The target is the bacterial nucleoid-associated protein AZF37_07890, possibly a single domain of it. Its site was a largely helical surface rich in aspartate and glutamate, with exposed methionine and leucine side chains and a glycine-rich turn alongside.

Target sequence: MPNMQKLMQQAKKMQEDMLRKQEELKQKTVEISSGGGAVTVVFSGAMELMSIKIDSEVVDSDDVEMLEDLVLAAVNEGIKEVQDLTNSELGSVTGGMNLPGM

The binder was a 125-residue nanobody, which began as: QVQLVESGGGSVQAGGSLRLSCAASGSDLELSSMGWFRQAPGKEREGVAALSARTRRTYYADSVKGRFTVSLDNAKNTVYLQMNSLKPEDTALYYCAALFRWWDSSGRRQAYEYWGQGTQVTVSA

Folding the sequences together gives this model.
């Protein structure tokens, strides 16, 4: 049977490593563009949308739907990229186990 | 599932012309826009020409205005780039991209951008 004190120490270290990685993620950024630079978004590793930049050449009042599509594409790809970053960074702490919701 | 297939690349002497085409297949999604991008060795990818599927309005980089023409065949989901008066500076890998939209099961609008593998254009002096 595994030593209960040793298991508790390993769990505590894993928790501390997890908190440290989560804080480090807040400092990382992910940049995504759509339309070859027409819309650019920046996310933090903590899933915060930090900025949106839109090239004025794609702003057309007769086709607002295209701009909305460009923004949707960039934002959703950014969310996916941050999720992948989080899974990769936190996976190194858990030994490959995925963490729900965090 | 969506596949973009570019064709029409090749080698041409300065002053020549090429016509690129890009066909989108494998999608029931609604096309929002299509466009052409290029990347020369050692440079960042840049937009060349694009077209809104609904309004048919075209957009061009300053470096190609008056020489390149983008057009779209909605029935075939195929975009074309007619390149005239080609210069050595136009040498690059040319990519097609297509922006699609759809509505998910909750009725929310979604959009995604797909890219082709690229076709090489080489313009010799």
């Amino acid at each position: 049977m595994p030593n209960m004190q040793k298991l508790m120490q390993q769990a505590k270290k894993m928790q501390e490593d997890m908190l440290r990685k989560q804080e480090e993620l807040k400092q990382k950024t992910v940049e995504i563009s759509s339309g070859g630079g027409a819309v650019t978004v920046v996310f933090s590793g903590a899933m915060e949308l930090m900025s949106i930049k839109i090239d004025s050449e794609v702003v057309d009042s007769d086709d607002v739907e295209m701009l909305e599509d460009l923004v949707l594409a960039a934002v959703n790809e950014g969310i996916k990229e941050v999720q992948d970053l989080t899974n990769s960074e936190l996976g190194s702490v858990t030994g490959g186990m995925n963490l729900p919701g965090m | 599932q969506v596949q973009l297939v570019e064709s029409g690349g090749g080698s041409v002497q300065a002053g020549g012309s090429l016509r690129l085409s890009c066909a989108a297949s494998g999608s029931d999604l609604e096309l929002s826009s299509m466009g052409w991008f290029r990347q020369a060795p050692g440079k960042e990818r840049e937009g060349v020409a694009a077209l809104s599927a609904r309004t048919r309005r075209t957009y061009y980089a300053d470096s190609v205005k008056g020489r390149f023409t983008v057009s779209l065949d909605n029935a075939k989901n195929t975009v074309y780039l007619q390149m005239n008066s080609l210069k050595p500076e136009d040498t690059a890998l040319y990519y097609c991209a297509a922006l699609f939209r759809w509505w998910d099961s909750s009725g929310r609008r979604q959009a995604y951008e797909y890219w082709g593998q690229g076709t090489q254009v080489t313009v010799s002096a």

All structures and effects on binding here are a model's informed guesses, computed rather than measured. Residues are numbered sequentially along each chain, not by an antibody scheme. Every mutation was made in the nanobody, and each design was built from and compared with the reference, meaning the best design so far.

The first design was S33T+G107K. In CDR1, S33 packed against target M66, while G107 in CDR3 had no steady contact. The prediction was that the pair weakened binding greatly. The model could no longer place the nanobody with confidence, so there were no new contacts to read. Either a branched side chain at 33 or the loss of a flexible glycine might have been responsible.

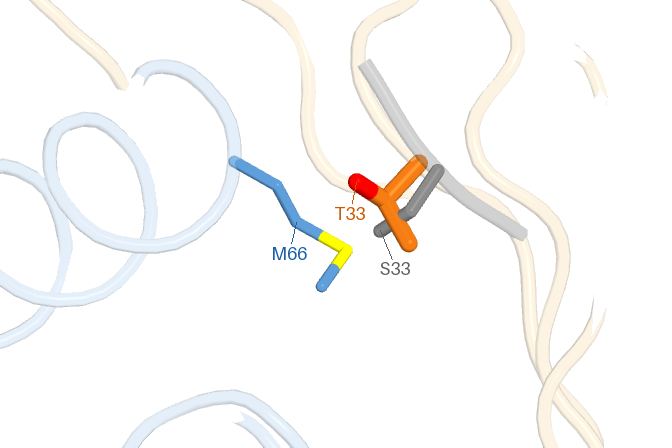
S33T beside target M66, with the old side chain in gray, the new one in orange and the target's residues in blue. Each close-up shows one of several predicted models, with close polar atoms joined by dashes; the description keeps to bonds found in a majority of the models.

L99T+R101N changed CDR3, where L99 lay against target D69 and L70, and R101 packed on D69 and formed a salt bridge with it. In predicted binding, the reference had a large advantage. No reliable pose emerged. Giving up both a hydrophobic contact and a complementary charge was plausibly costly, though their shares could not be separated.

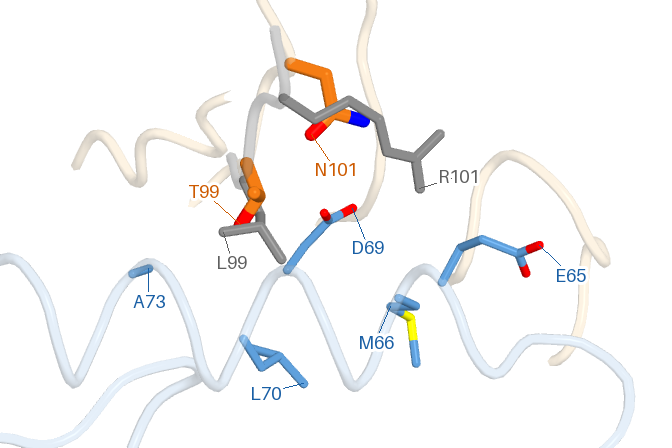
R101N and L99T, laid onto the earlier design's pose, with target E65, M66, D69, L70 and A73.

S52Y replaced a CDR2 serine that hydrogen-bonded to target D63. With it in place, the nanobody appeared to underperform the reference in modelled binding. The tyrosine reached target V58, M66 and L70, but the bond to D63 disappeared, as did packing by binder S32 on D69 and by framework F37 on G35. The ring's new contacts apparently did not repay the disturbance.

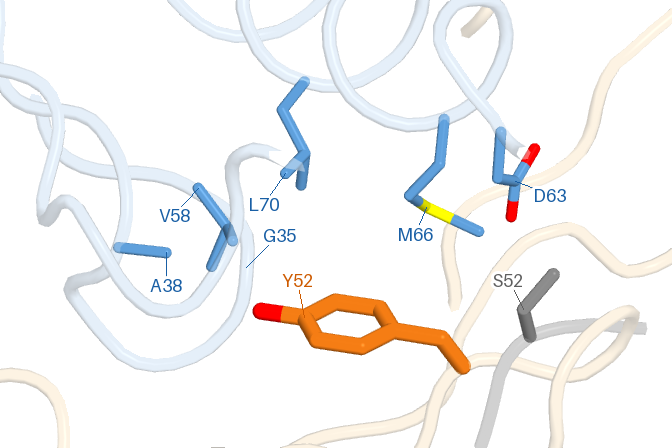
S52Y with target G35, A38, V58, D63, M66 and L70.

S52M exchanged the same serine, the partner of target D63, for a flexible nonpolar residue. It was expected to weaken the complex greatly. Methionine packed on target M66 and made no bond to D63. As with tyrosine, binder R101 and R109 gained salt bridges to target E65 without rescuing the design, suggesting that the small hydroxyl group mattered more.

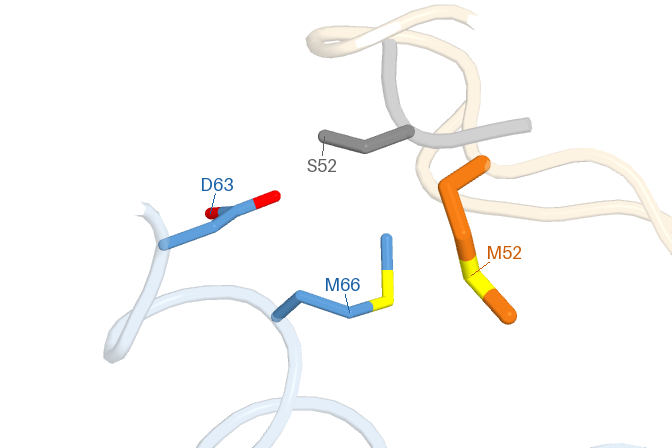
S52M with target D63 and M66.

Next came S33W+R109N. S33 touched target M66, while R109 in CDR3 formed salt bridges with target E68 and D69, packed on E65 and E68, and hydrogen-bonded to the E65 backbone. The model's guess was that these mutations weakened binding. Tryptophan kept M66 and added target G35, but asparagine touched only target L72. Losing the arginine's reach and charge was a likely cause, although tryptophan may have contributed.

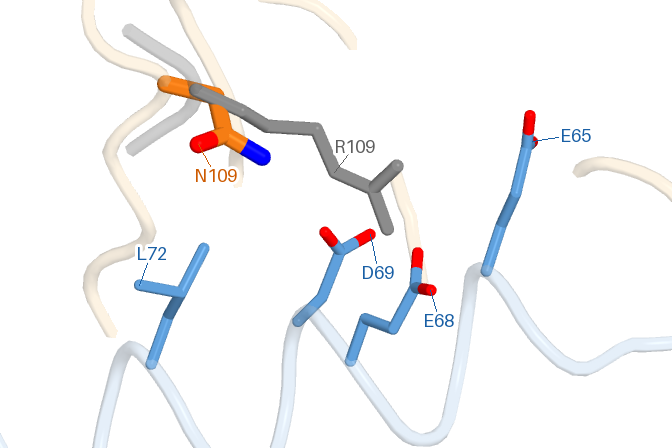
R109N with target E65, E68, D69 and L72.

Y112F+E113L altered the end of CDR3. Y112 only grazed target A73 and E77, whereas E113 packed on target S34 and hydrogen-bonded to the G35 backbone. Against the reference, predicted binding was much poorer. The nanobody's position became uncertain. Both mutations removed polar groups, and a leucine side chain cannot hydrogen-bond, which may have loosened the hold on the turn.

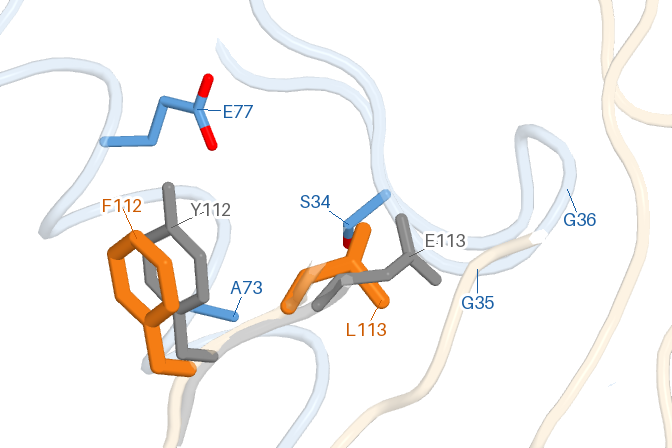
E113L and Y112F with target S34, G35, G36, A73 and E77.

T55S+L99A trimmed T55 in CDR2, which rested on target D63, and L99, which rested on target D69 and L70. So modified, the nanobody was predicted to bind less well than the reference. Serine still touched D63, but alanine scarcely reached L70, and binder R54 lost its bonds to target D62 and D63. Thinner packing at 99 and an unsettled CDR2 were both possible explanations.

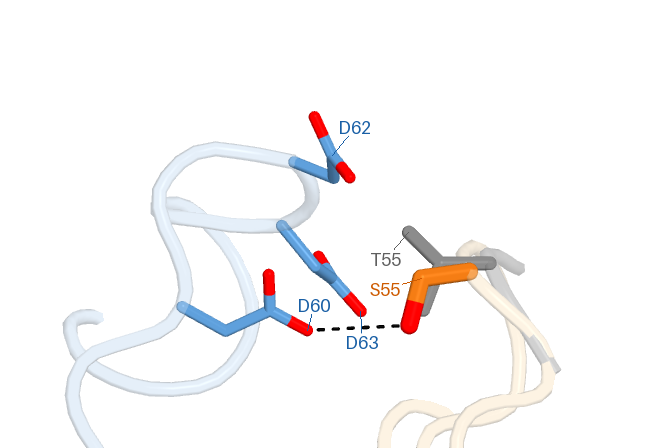
T55S with target D60, D62 and D63.

R109F changed only the arginine that engaged target E65, E68 and D69. A much weaker complex was expected from this mutation. No dependable pose was found. Like asparagine earlier, phenylalanine offered no positive charge to this carboxylate cluster, and as a lone mutation it gave firmer grounds for thinking arginine was needed.

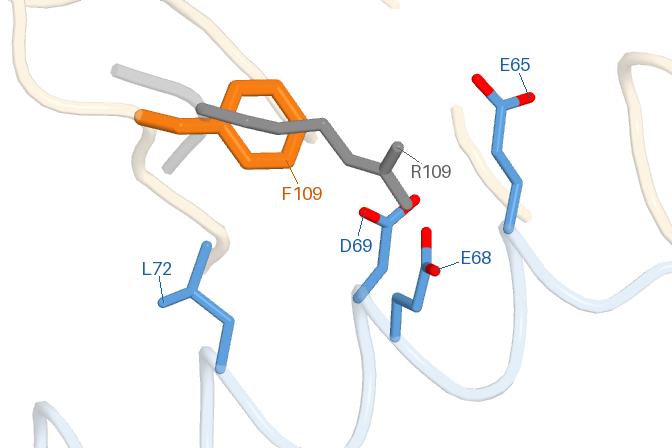
R109F with target E65, E68, D69 and L72.

In S32G+L99I, the outgoing CDR1 serine hydrogen-bonded to and packed on target D69, and the leucine touched target D69 and L70. The model suggested that binding was about unchanged. Glycine barely met D69, but isoleucine preserved the leucine's contacts, and binder T55 and Y59 gained hydrogen bonds to target D63 and D60, respectively. The serine's bond thus seemed dispensable in this setting, while a full-sized aliphatic residue apparently served at 99. The reference was retained.

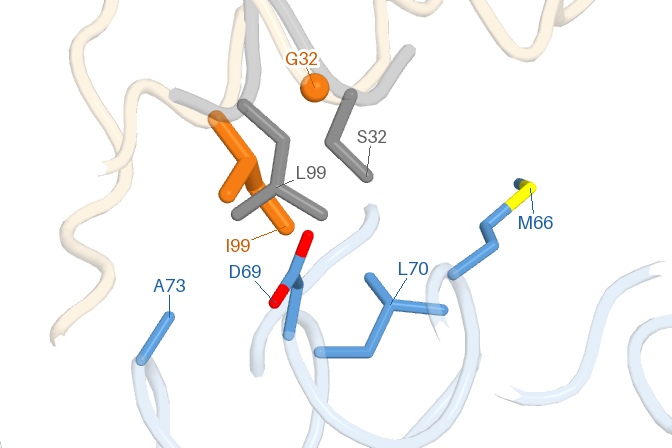
L99I and S32G with target M66, D69, L70 and A73.

S33M+T55Y enlarged the residues that lay against target M66 and D63, respectively. In the computed binding comparison, the advantage went to the reference. Methionine extended to target L70, and tyrosine packed on target D62 and D63 and hydrogen-bonded to the D62 backbone. Binder R54, however, lost its own bonds to D62 and D63, as it had in the design containing T55S. Changing position 55 may have displaced its neighbour.

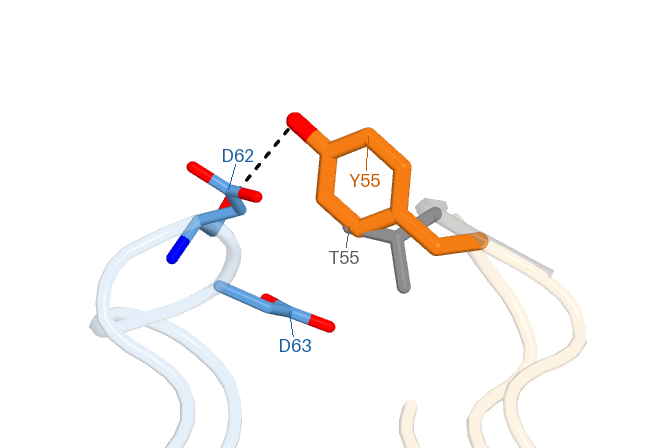
T55Y with target D62 and D63.

S33M was then tried alone, again replacing the serine against target M66. With it, the nanobody roughly matched the reference in predicted binding and was not carried forward. Methionine touched both target M66 and L70, so there seemed to be room here but little reward for filling it. This pointed to T55Y as the liability in the preceding design.

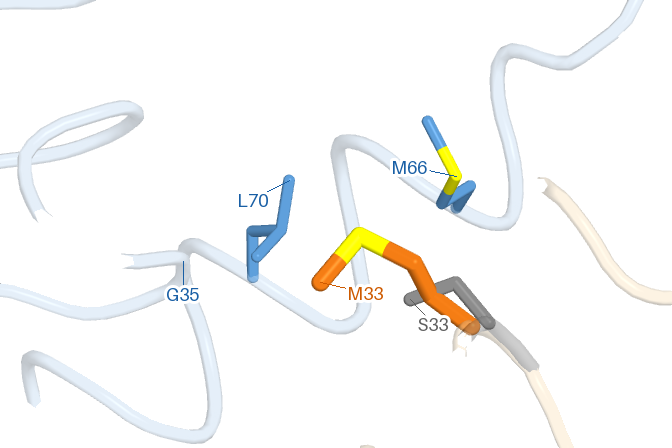
S33M with target G35, M66 and L70.

E30I changed a CDR1 glutamate with no steady target contact. It was expected to strengthen the complex, and this design became the reference. Isoleucine made no steady contact either, and the only reported change was that binder R109 stopped packing on target E65. The contacts did not explain the gain. Removing a negative charge may have eased long-range repulsion from the acidic site, or the loop may have settled differently.

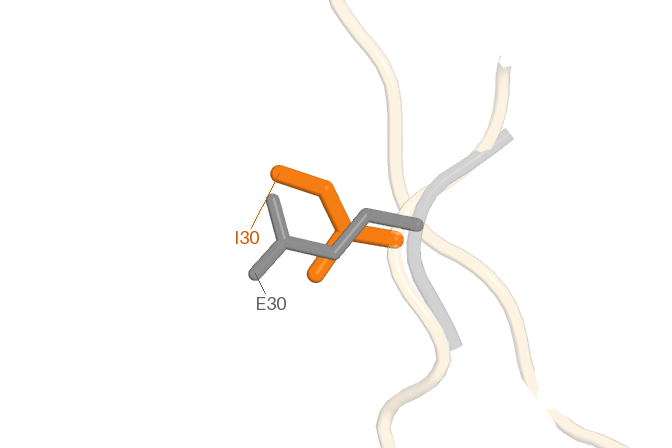
E30I, with no target residue close enough to be drawn.

L29Y+R54K was added on top of E30I. L29 in CDR1 had no steady contact, while R54 hydrogen-bonded to the target D62 backbone, packed on D63 and formed salt bridges with D63 and E65. The prediction was that binding strengthened, making this the new reference. Tyrosine also lacked steady contacts, and lysine kept the arginine's interactions except the D63 salt bridge. That bridge was evidently not essential, but the contacts did not account for the improvement, and neither mutation could be credited alone.

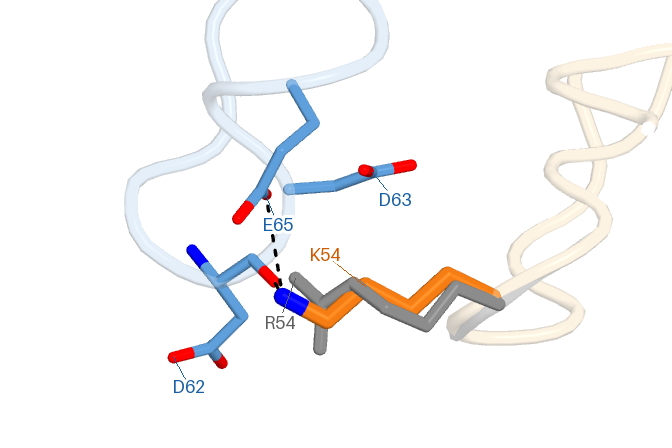
R54K with target D62, D63 and E65.

R101Y+A111K replaced the arginine paired with target D69 and a CDR3 alanine packed on target D69 and L72. Predicted binding favored the reference by a wide margin. Tyrosine made no steady contact. Lysine formed salt bridges with target E68 and D69, hydrogen-bonded to the E65 backbone and touched L72, but the pose shifted and binder F37 left target G35 and G36. A charge at 111 apparently could not stand in for one at 101, and the longer side chain may itself have forced the move.

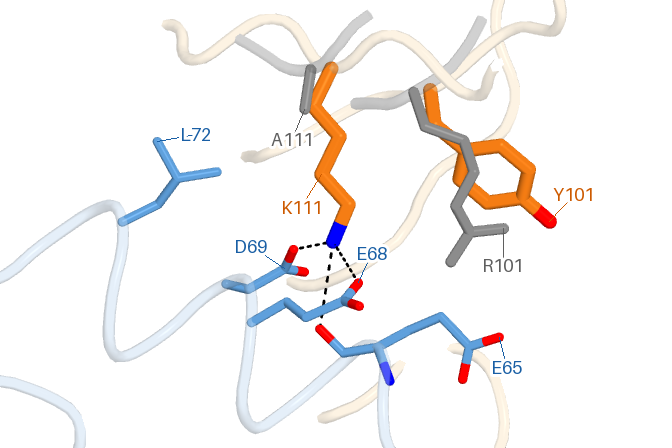
A111K and R101Y with target E65, E68, D69 and L72, the old binder laid onto the new pose.

S32D+Y59H changed the serine hydrogen-bonded to target D69 and a CDR2 tyrosine packed on target M66. With these in place, the nanobody fell far short of the reference in modelled binding. Aspartate touched M66 and D69, bringing like charges close together, while histidine left M66 and hydrogen-bonded to the target E57 backbone. Since glycine had been tolerated at 32, repulsion was a better suspect than a missing hydroxyl, though lost packing at 59 could also have mattered.

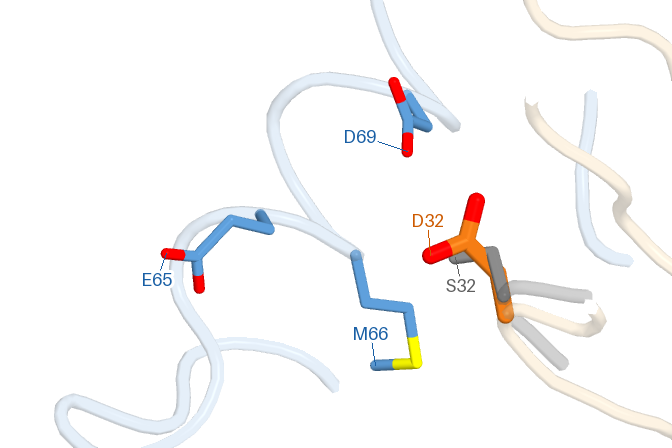
S32D with target E65, M66 and D69.

S52W returned to the serine that hydrogen-bonded to target D63. This mutation was expected to leave the complex much weaker. Tryptophan packed on target M66, while binder Y59 lost its contact there. Tyrosine, methionine and tryptophan had all traded the D63 bond for bulk against M66, and this position seemed to favor a small polar residue instead.

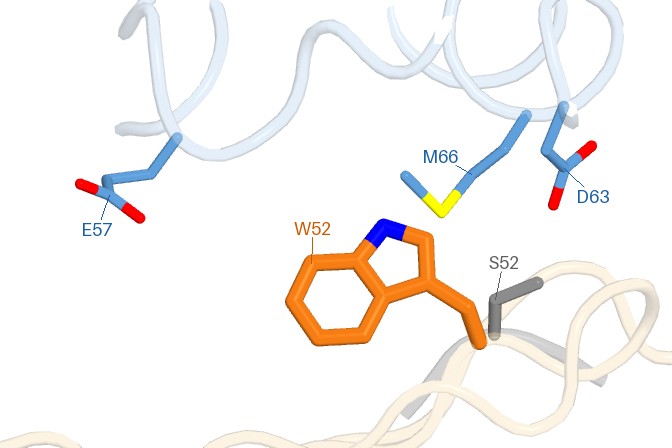
S52W with target E57, D63 and M66.

The best design overall carried L29Y+E30I+R54K. It was predicted to bind better than the starting nanobody, with a moderately confident interface.

Final sequence: QVQLVESGGGSVQAGGSLRLSCAASGSDYILSSMGWFRQAPGKEREGVAALSAKTRRTYYADSVKGRFTVSLDNAKNTVYLQMNSLKPEDTALYYCAALFRWWDSSGRRQAYEYWGQGTQVTVSA

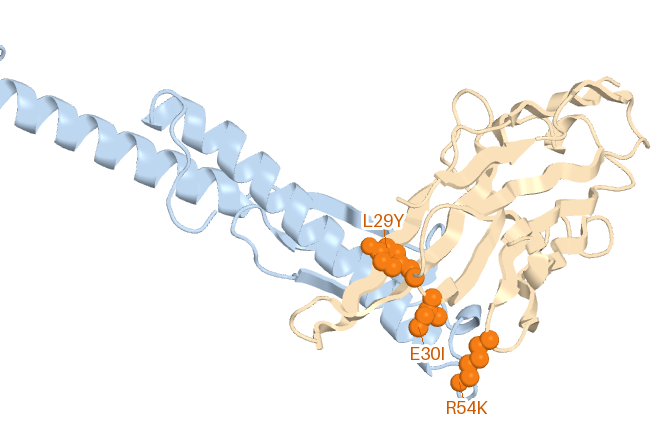
The whole final complex, with the target in pale blue, the binder in pale orange and the side chains that differ from the start as orange spheres.

The predictions favored a binder that met this acidic surface with well-placed positive charges: R109 against target E68 and D69, R101 against D69, and K54 against E65, with R57 beside D60 left untested. They also favored a small hydrogen-bonding serine at binder 52 for target D63, threonine at 55, and leucine or isoleucine at 99 against target L70. Binder Y59 on target M66, A111 on L72 and E113 at the glycine turn looked worth keeping, though each was changed only in combination. Framework F37 also rested on that turn, and position 33 accepted serine or methionine.

The predictions argued against bulk at binder 52, neutral replacements for the arginines at 101 and 109, and probably an acid at 32 facing target D69. Extra contacts alone did not bring better predicted binding. Both gains involved CDR1 positions without steady target contact, one alongside a conservative charge-preserving swap, so the residues just outside this interface deserved attention too.